Designing a minibinder for a histidine phosphatase

The target is a histidine phosphatase family protein from Acidobacteriota.

Target sequence: MVAECYRPVLRDGAAKAPGTVLASPTVRVLYVLRHAKSDWSAMYGGVDHERPLNSRGLKAARTMGRKLAHRQALPDRILCSSAVRTRQTSELAVAAGNWNRTTILEPALYLASPGSVVDLLRDQADEANSILIVGHQPTCAELVRRLTGDDPPRFVTAAVACVHLDIASWSEVEPYCGRLAWFSTPLSED

Starting binder: MKKELTEKELEILFEFLYARIQNSSNPKRVLNDFVDDFTESNYPDIPISKEELKKILKEKIKKKLQ

Folding the sequences together gives this model.
Amino acid sequence: MVAECYRPVLRDGAAKAPGTVLASPTVRVLYVLRHAKSDWSAMYGGVDHERPLNSRGLKAARTMGRKLAHRQALPDRILCSSAVRTRQTSELAVAAGNWNRTTILEPALYLASPGSVVDLLRDQADEANSILIVGHQPTCAELVRRLTGDDPPRFVTAAVACVHLDIASWSEVEPYCGRLAWFSTPLSED
Amino acid sequence: MKKELTEKELEILFEFLYARIQNSSNPKRVLNDFVDDFTESNYPDIPISKEELKKILKEKIKKKLQ
Repeated sequence: MVAECYRPVLRDGAAKAPGTVLASPTVRVLYVLRHAKSDWSAMYGGVDHERPLNSRGLKAARTMGRKLAHRQALPDRILCSSAVRTRQTSELAVAAGNWNRTTILEPALYLASPGSVVDLLRDQADEANSILIVGHQPTCAELVRRLTGDDPPRFVTAAVACVHLDIASWSEVEPYCGRLAWFSTPLSED
Repeated sequence: MKKELTEKELEILFEFLYARIQNSSNPKRVLNDFVDDFTESNYPDIPISKEELKKILKEKIKKKLQ
């Protein structure tokens, strides 16, 4: 049964006060970004967490930063796995796109299960209308499938999925609560 | 110049792969994505094919589960 995916968002519907120009949203936006291409050349002492981006990955991260800015798809809040490659992806995207946002490191996102990501999202403050998760495969694809009911396109490095969630509060995130609005890669035309 | 992957390097790759598998409902996709990421990096020149690496890593997964 899909009734839970269509649970109405019960908000007061009141227009926001002058300092907040919108009523409580009925749609929140989740961006899911897989880190860009990483460097395997040195094995980094057997410490996966420390593997950085390679040169193509550095370029792709900047490209995605500019693409999100051109789409006017700038997240209010960025939650990023603590791995070096995800930090670099996020920070390069922010800088290249001039997002003027801080990357928040969340060690719990390192190789996290999709359920752990949902738990983290449910704890987020409602002042953020949009959140970017910067993470890893397979979790990126599995998270999108859990939230939408459909497999996303192949989640290549530096790909980003935009998911519209039919929720008024982040505490309401649950399976089938949204739909895939768009999907973009470093090489795609937008 | 990289000539071959050593046994130590193969064990490191296996450990990285296995950590990802433990959090996934689709181990085959995880293996394929992992091997693609490694072999498509092309830095340094990779001395092993995707097929050979998949075979080795599948065998290590099988042994681990015993």

However plausible they look, all structures and binding effects here are computed, not measured.

Problem: What does N23I, in the binder's first helix, do to the starting design?

Solution: It is predicted to boost binding greatly. Asparagine hydrogen-bonded to the backbone of target L111 and lay against S113. Isoleucine gives up that bond to pack on target L111 and P138, and binder R20 also reaches P138. This nonpolar patch seems to value a hydrophobic partner above a hydrogen bond. The variant becomes the working design.

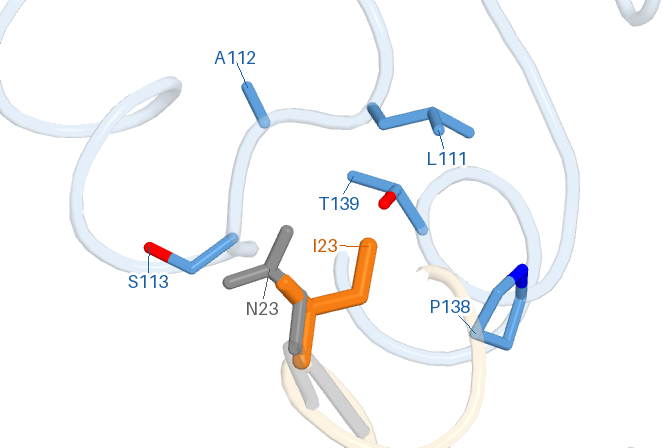
N23I near target L111, S113 and P138, with the old side chain gray, the new one orange and target residues blue. Only one of the repeated predictions is pictured each time, with dashes for its possible hydrogen bonds; the description keeps to bonds found in a majority of the models.

Problem: How does the working design respond to L13Q/R20N/D33E/F38W?

Solution: Predicted binding diminishes sharply, and no reliable complex emerges. Binder L13 and F38 had rested on target W40 and M43, while R20 and D33 formed salt bridges with target D48 and R154. Polar glutamine may suit that greasy surface poorly, but no single swap can be blamed. All are dropped.

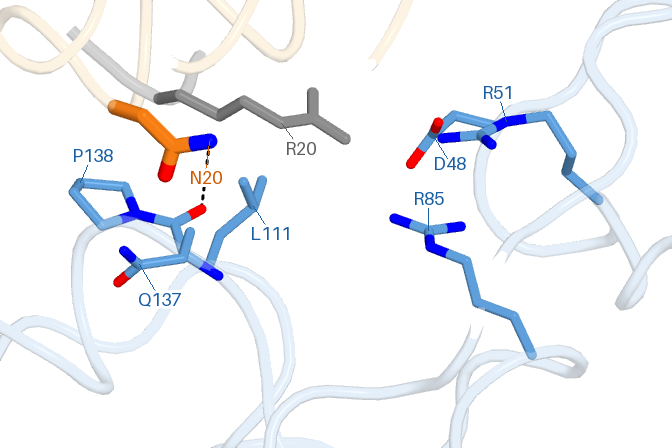
R20N near target D48, R51 and R85.

Problem: What about F16I alone, in the first helix?

Solution: This swap is predicted to diminish binding greatly. The smaller isoleucine keeps touching target D48 but trades W40 for M43. Binder E9 and F38 lose M43, and R20 loses its salt bridge to D48, suggesting that the interface shifts without the ring. F16 stays for now.

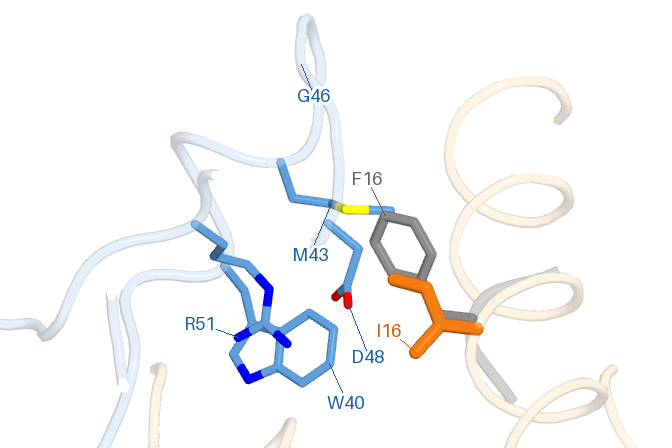
F16I near target W40, M43 and D48.

Problem: How does S41M, in the binder's second helix, fare?

Solution: It is expected to diminish binding. Serine only grazed target W40 and R56, whereas the longer methionine packs on K37 and W40, and binder D37 and E40 gain salt bridges to target R154. These added contacts do not explain the decline, and the swap is set aside.

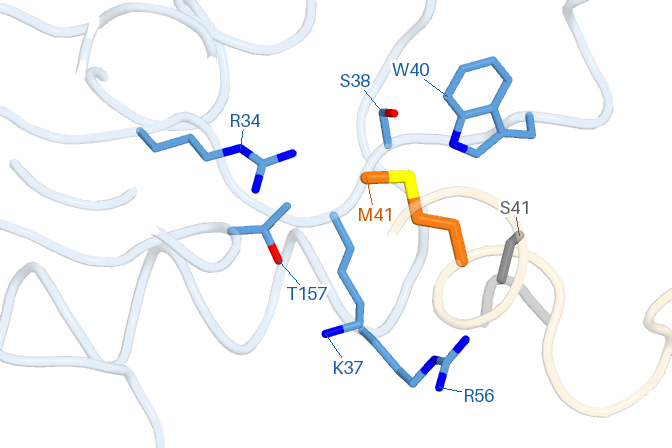
S41M near target K37, W40 and R56.

Problem: What follows from E9H/I23L/S24Y/S25H?

Solution: Binding is predicted to diminish steeply. Histidine at binder position 9 hardly reaches target M43, and L23 holds L111 but loses P138. In the binder's loop, Y24 packs on target L111 and P138 and bonds to T139, but the hydrogen bonds from both serines to target E142 disappear. Those losses may outweigh the tyrosine's gains, and the working design stands.

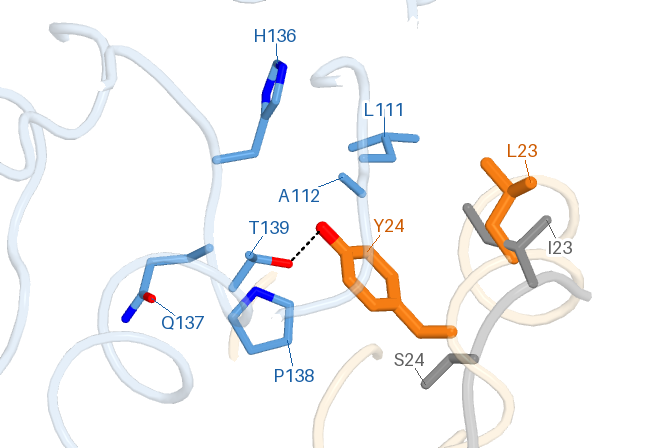
S24Y and I23L near target L111, P138 and T139, with the old binder laid onto the new pose.

Problem: What happens with F16I/D33W/S41E/K64R?

Solution: Together these swaps are predicted to boost binding. Binder position 33 exchanges a salt bridge with target R154 for tryptophan's broad nonpolar contact with P138 and A141, while binder D37 and E40 pair with R154 instead. E41 hydrogen-bonds to target W40, and R64, in the third helix, makes no lasting contact.

This time I16 keeps both target W40 and D48, so its effect seems to depend on the surrounding sequence. No swap earns the credit alone, and all four enter the working design.

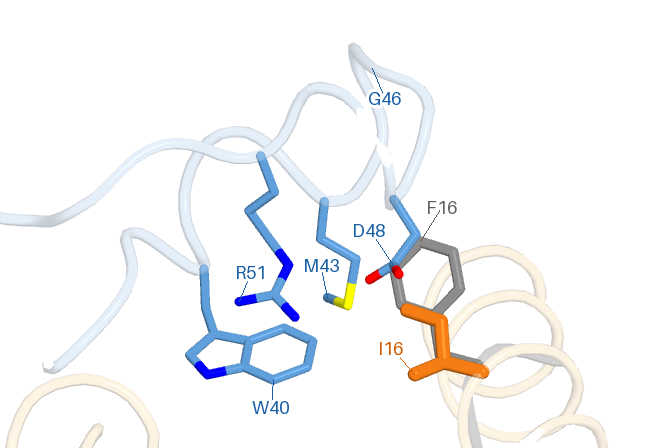
F16I near target W40, M43 and D48.

Problem: What does D37E, which lengthens a second-helix side chain by one carbon, do?

Solution: The models predict it to diminish binding greatly. Aspartate bridged target R34 and R154, but glutamate keeps only R154, and binder E41 takes over R34. Binder E9 and L13 also lose target M43. Side-chain length probably matters here as well as charge, so D37 is retained.

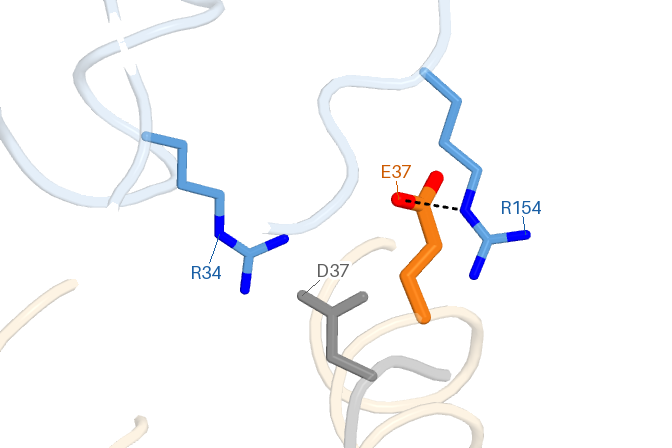
D37E near target R34 and R154.

Problem: And F38W, next door?

Solution: Binding is predicted to diminish. Either ring packs on target W40, but with tryptophan, binder E41 loses its hydrogen bond to that residue, W33 loses target A141 and E9 loses M43. The larger ring may displace its neighbors. F38 remains.

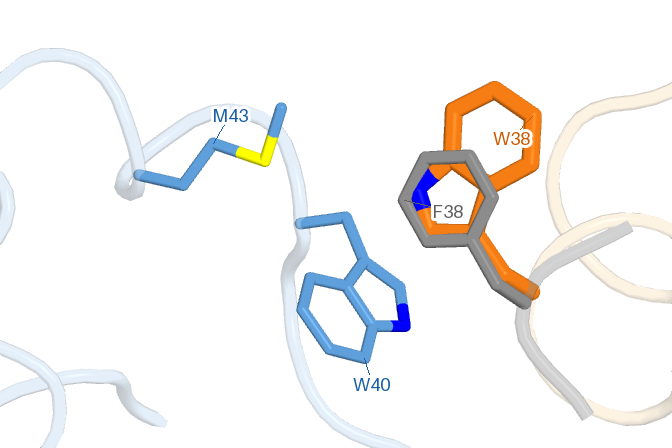
F38W near target W40 and M43.

Problem: How does the first helix respond to E9G/L13P/I16V/I23K?

Solution: Expected binding diminishes drastically, with no dependable placement on the target. The original residues covered target M43, W40, D48, L111 and S113. Glycine and proline tend to destabilize helices, valine offers less surface, and lysine brings charge to a nonpolar patch. Any could contribute, and none is kept.

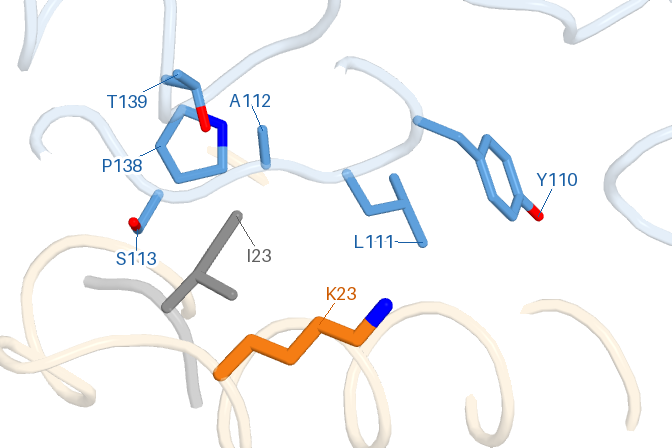
I23K near target L111, S113 and P138.

Problem: What comes of L13I/S25R/F34M/D37E?

Solution: This set is predicted to diminish binding heavily, leaving the docking uncertain. Binder L13 and F34 had packed on target W40, and S25 just brushed E142. D37E was costly alone and may be again, though the other swaps cannot be cleared. The variant is discarded.

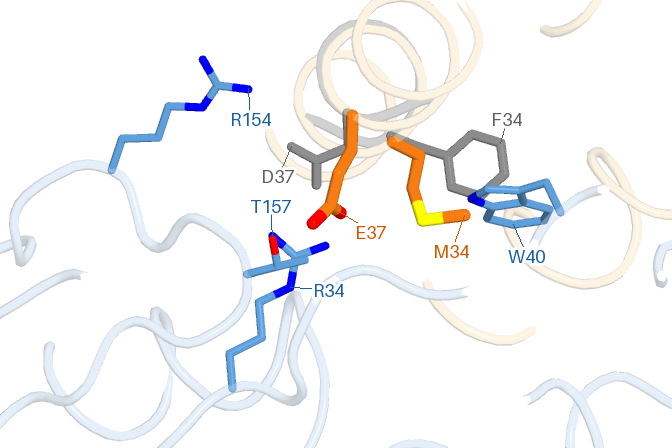
D37E and F34M near target R34, W40 and R154, with the variant laid onto the earlier design's pose.

Problem: What is the effect of A19I/R29Y/W33Y/N42R?

Solution: Here predicted binding diminishes greatly, and the complex cannot be modelled with confidence. Binder A19 had skimmed target L111, W33 covered P138 and A141, and N42 touched W40. Tyrosine cannot reproduce the salt bridge from binder R29 to target D151, which is one possible cause among several. The working design is unchanged.

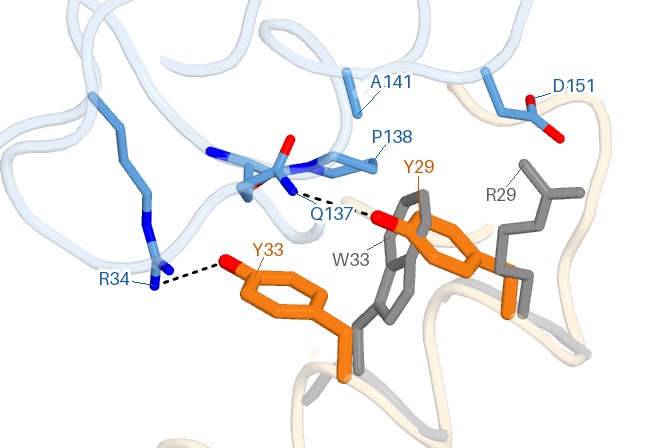
W33Y and R29Y near target P138, A141 and D151.

Problem: What does E40P, in the binder's second helix, do?

Solution: It is predicted to diminish binding severely. The salt bridge to target R154 vanishes, and proline finds no stable partner. Binder E41 and N42 also let go of target W40, perhaps because proline distorts the helix. E40 stays.

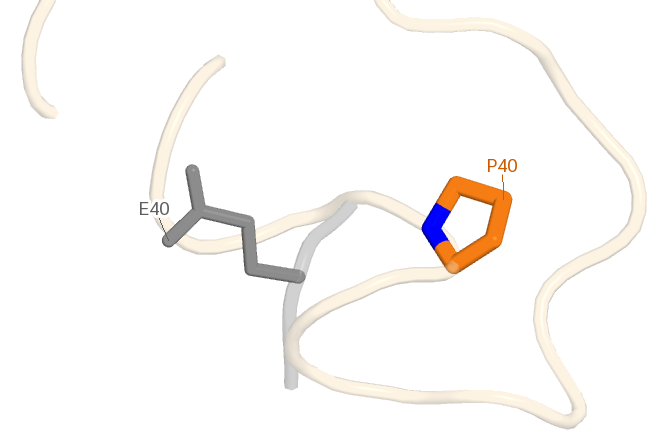
E40P, with the old binder laid onto the new pose and no target residue near enough to draw.

Problem: Does E9Q, in the first helix, make a difference?

Solution: Predicted binding is essentially unchanged. Glutamine packs on target M43 as glutamate did, suggesting that this contact does not need a charge. The working design keeps E9.

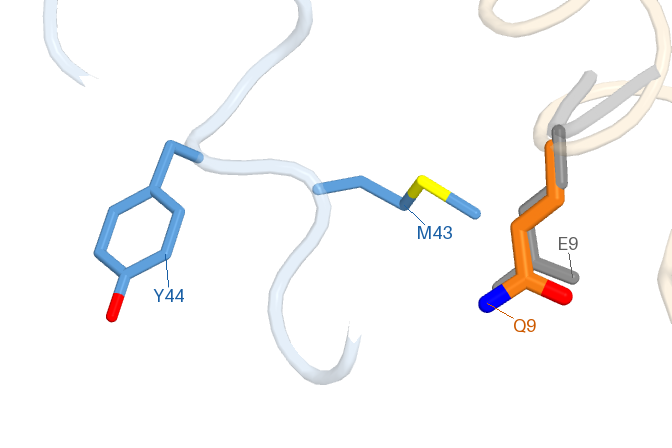
E9Q near target M43 and Y44.

Problem: How does the binder fare with E40W?

Solution: Binding is expected to diminish greatly, and no convincing pose is found. Tryptophan suits a helix better than proline, yet neither can form a salt bridge with target R154. That shared loss suggests the acid matters, and E40 is kept.

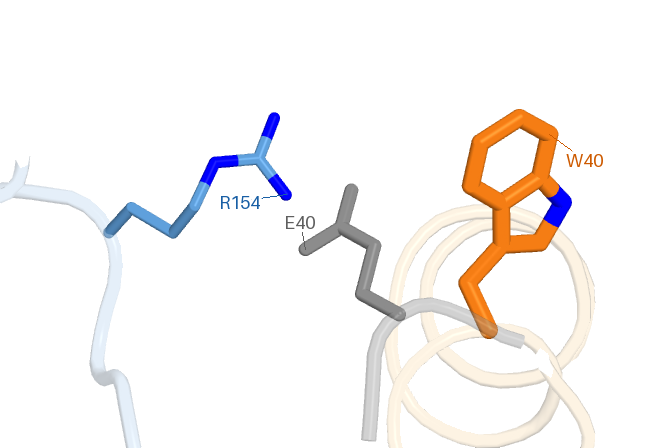
E40W near target R154.

Problem: What happens when R20E reverses a charge in the first helix?

Solution: The swap is predicted to boost binding. In the working design, arginine no longer paired with target D48 and sat near the positive R51 and R85. Glutamate keeps the packing on target P138 and probably relieves that repulsion. The gain comes despite binder F34 and E41 losing contacts with target W40, and E20 is adopted.

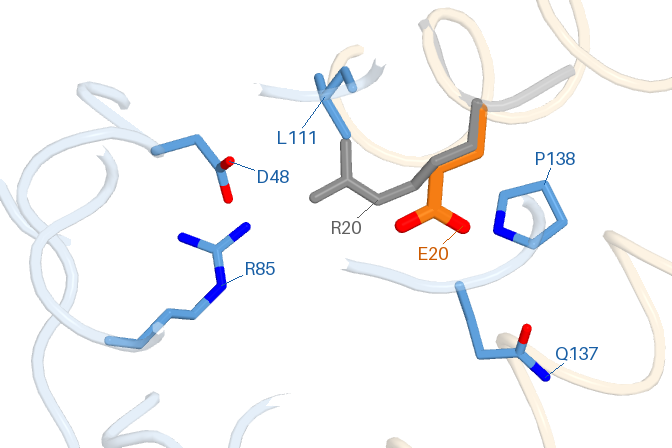
R20E near target D48, R85 and P138.

The best design carries F16I/R20E/N23I/D33W/S41E/K64R. Its interface is modelled confidently, and it is predicted to bind far better than the start.

Final binder: MKKELTEKELEILFEILYAEIQISSNPKRVLNWFVDDFTEENYPDIPISKEELKKILKEKIKKRLQ

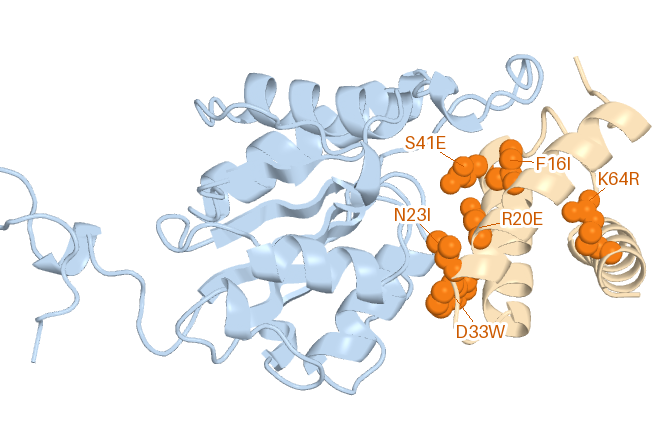
The final complex, with the target pale blue, the binder pale orange and side chains that differ from the start as orange spheres.

The predictions favor covering two nonpolar patches on this target. Around target L111 and P138, isoleucine at binder position 23 has the clearest support, with V30 and W33 alongside. Around target W40 and M43, binder I12, L13, I16 and F38 supply hydrophobic packing, though I16 was tolerated only with accompanying swaps. Position 9 accepts glutamate or glutamine.

The models also favor acids facing the target's arginines: short D37 between R34 and R154, E40 at R154, and glutamate rather than arginine at position 20. Binder S24 and R29 add polar links to target E142 and D151, although neither was tested alone. The predictions argue against lengthening D37, enlarging F38, putting methionine at 41, or replacing E40 with proline or tryptophan.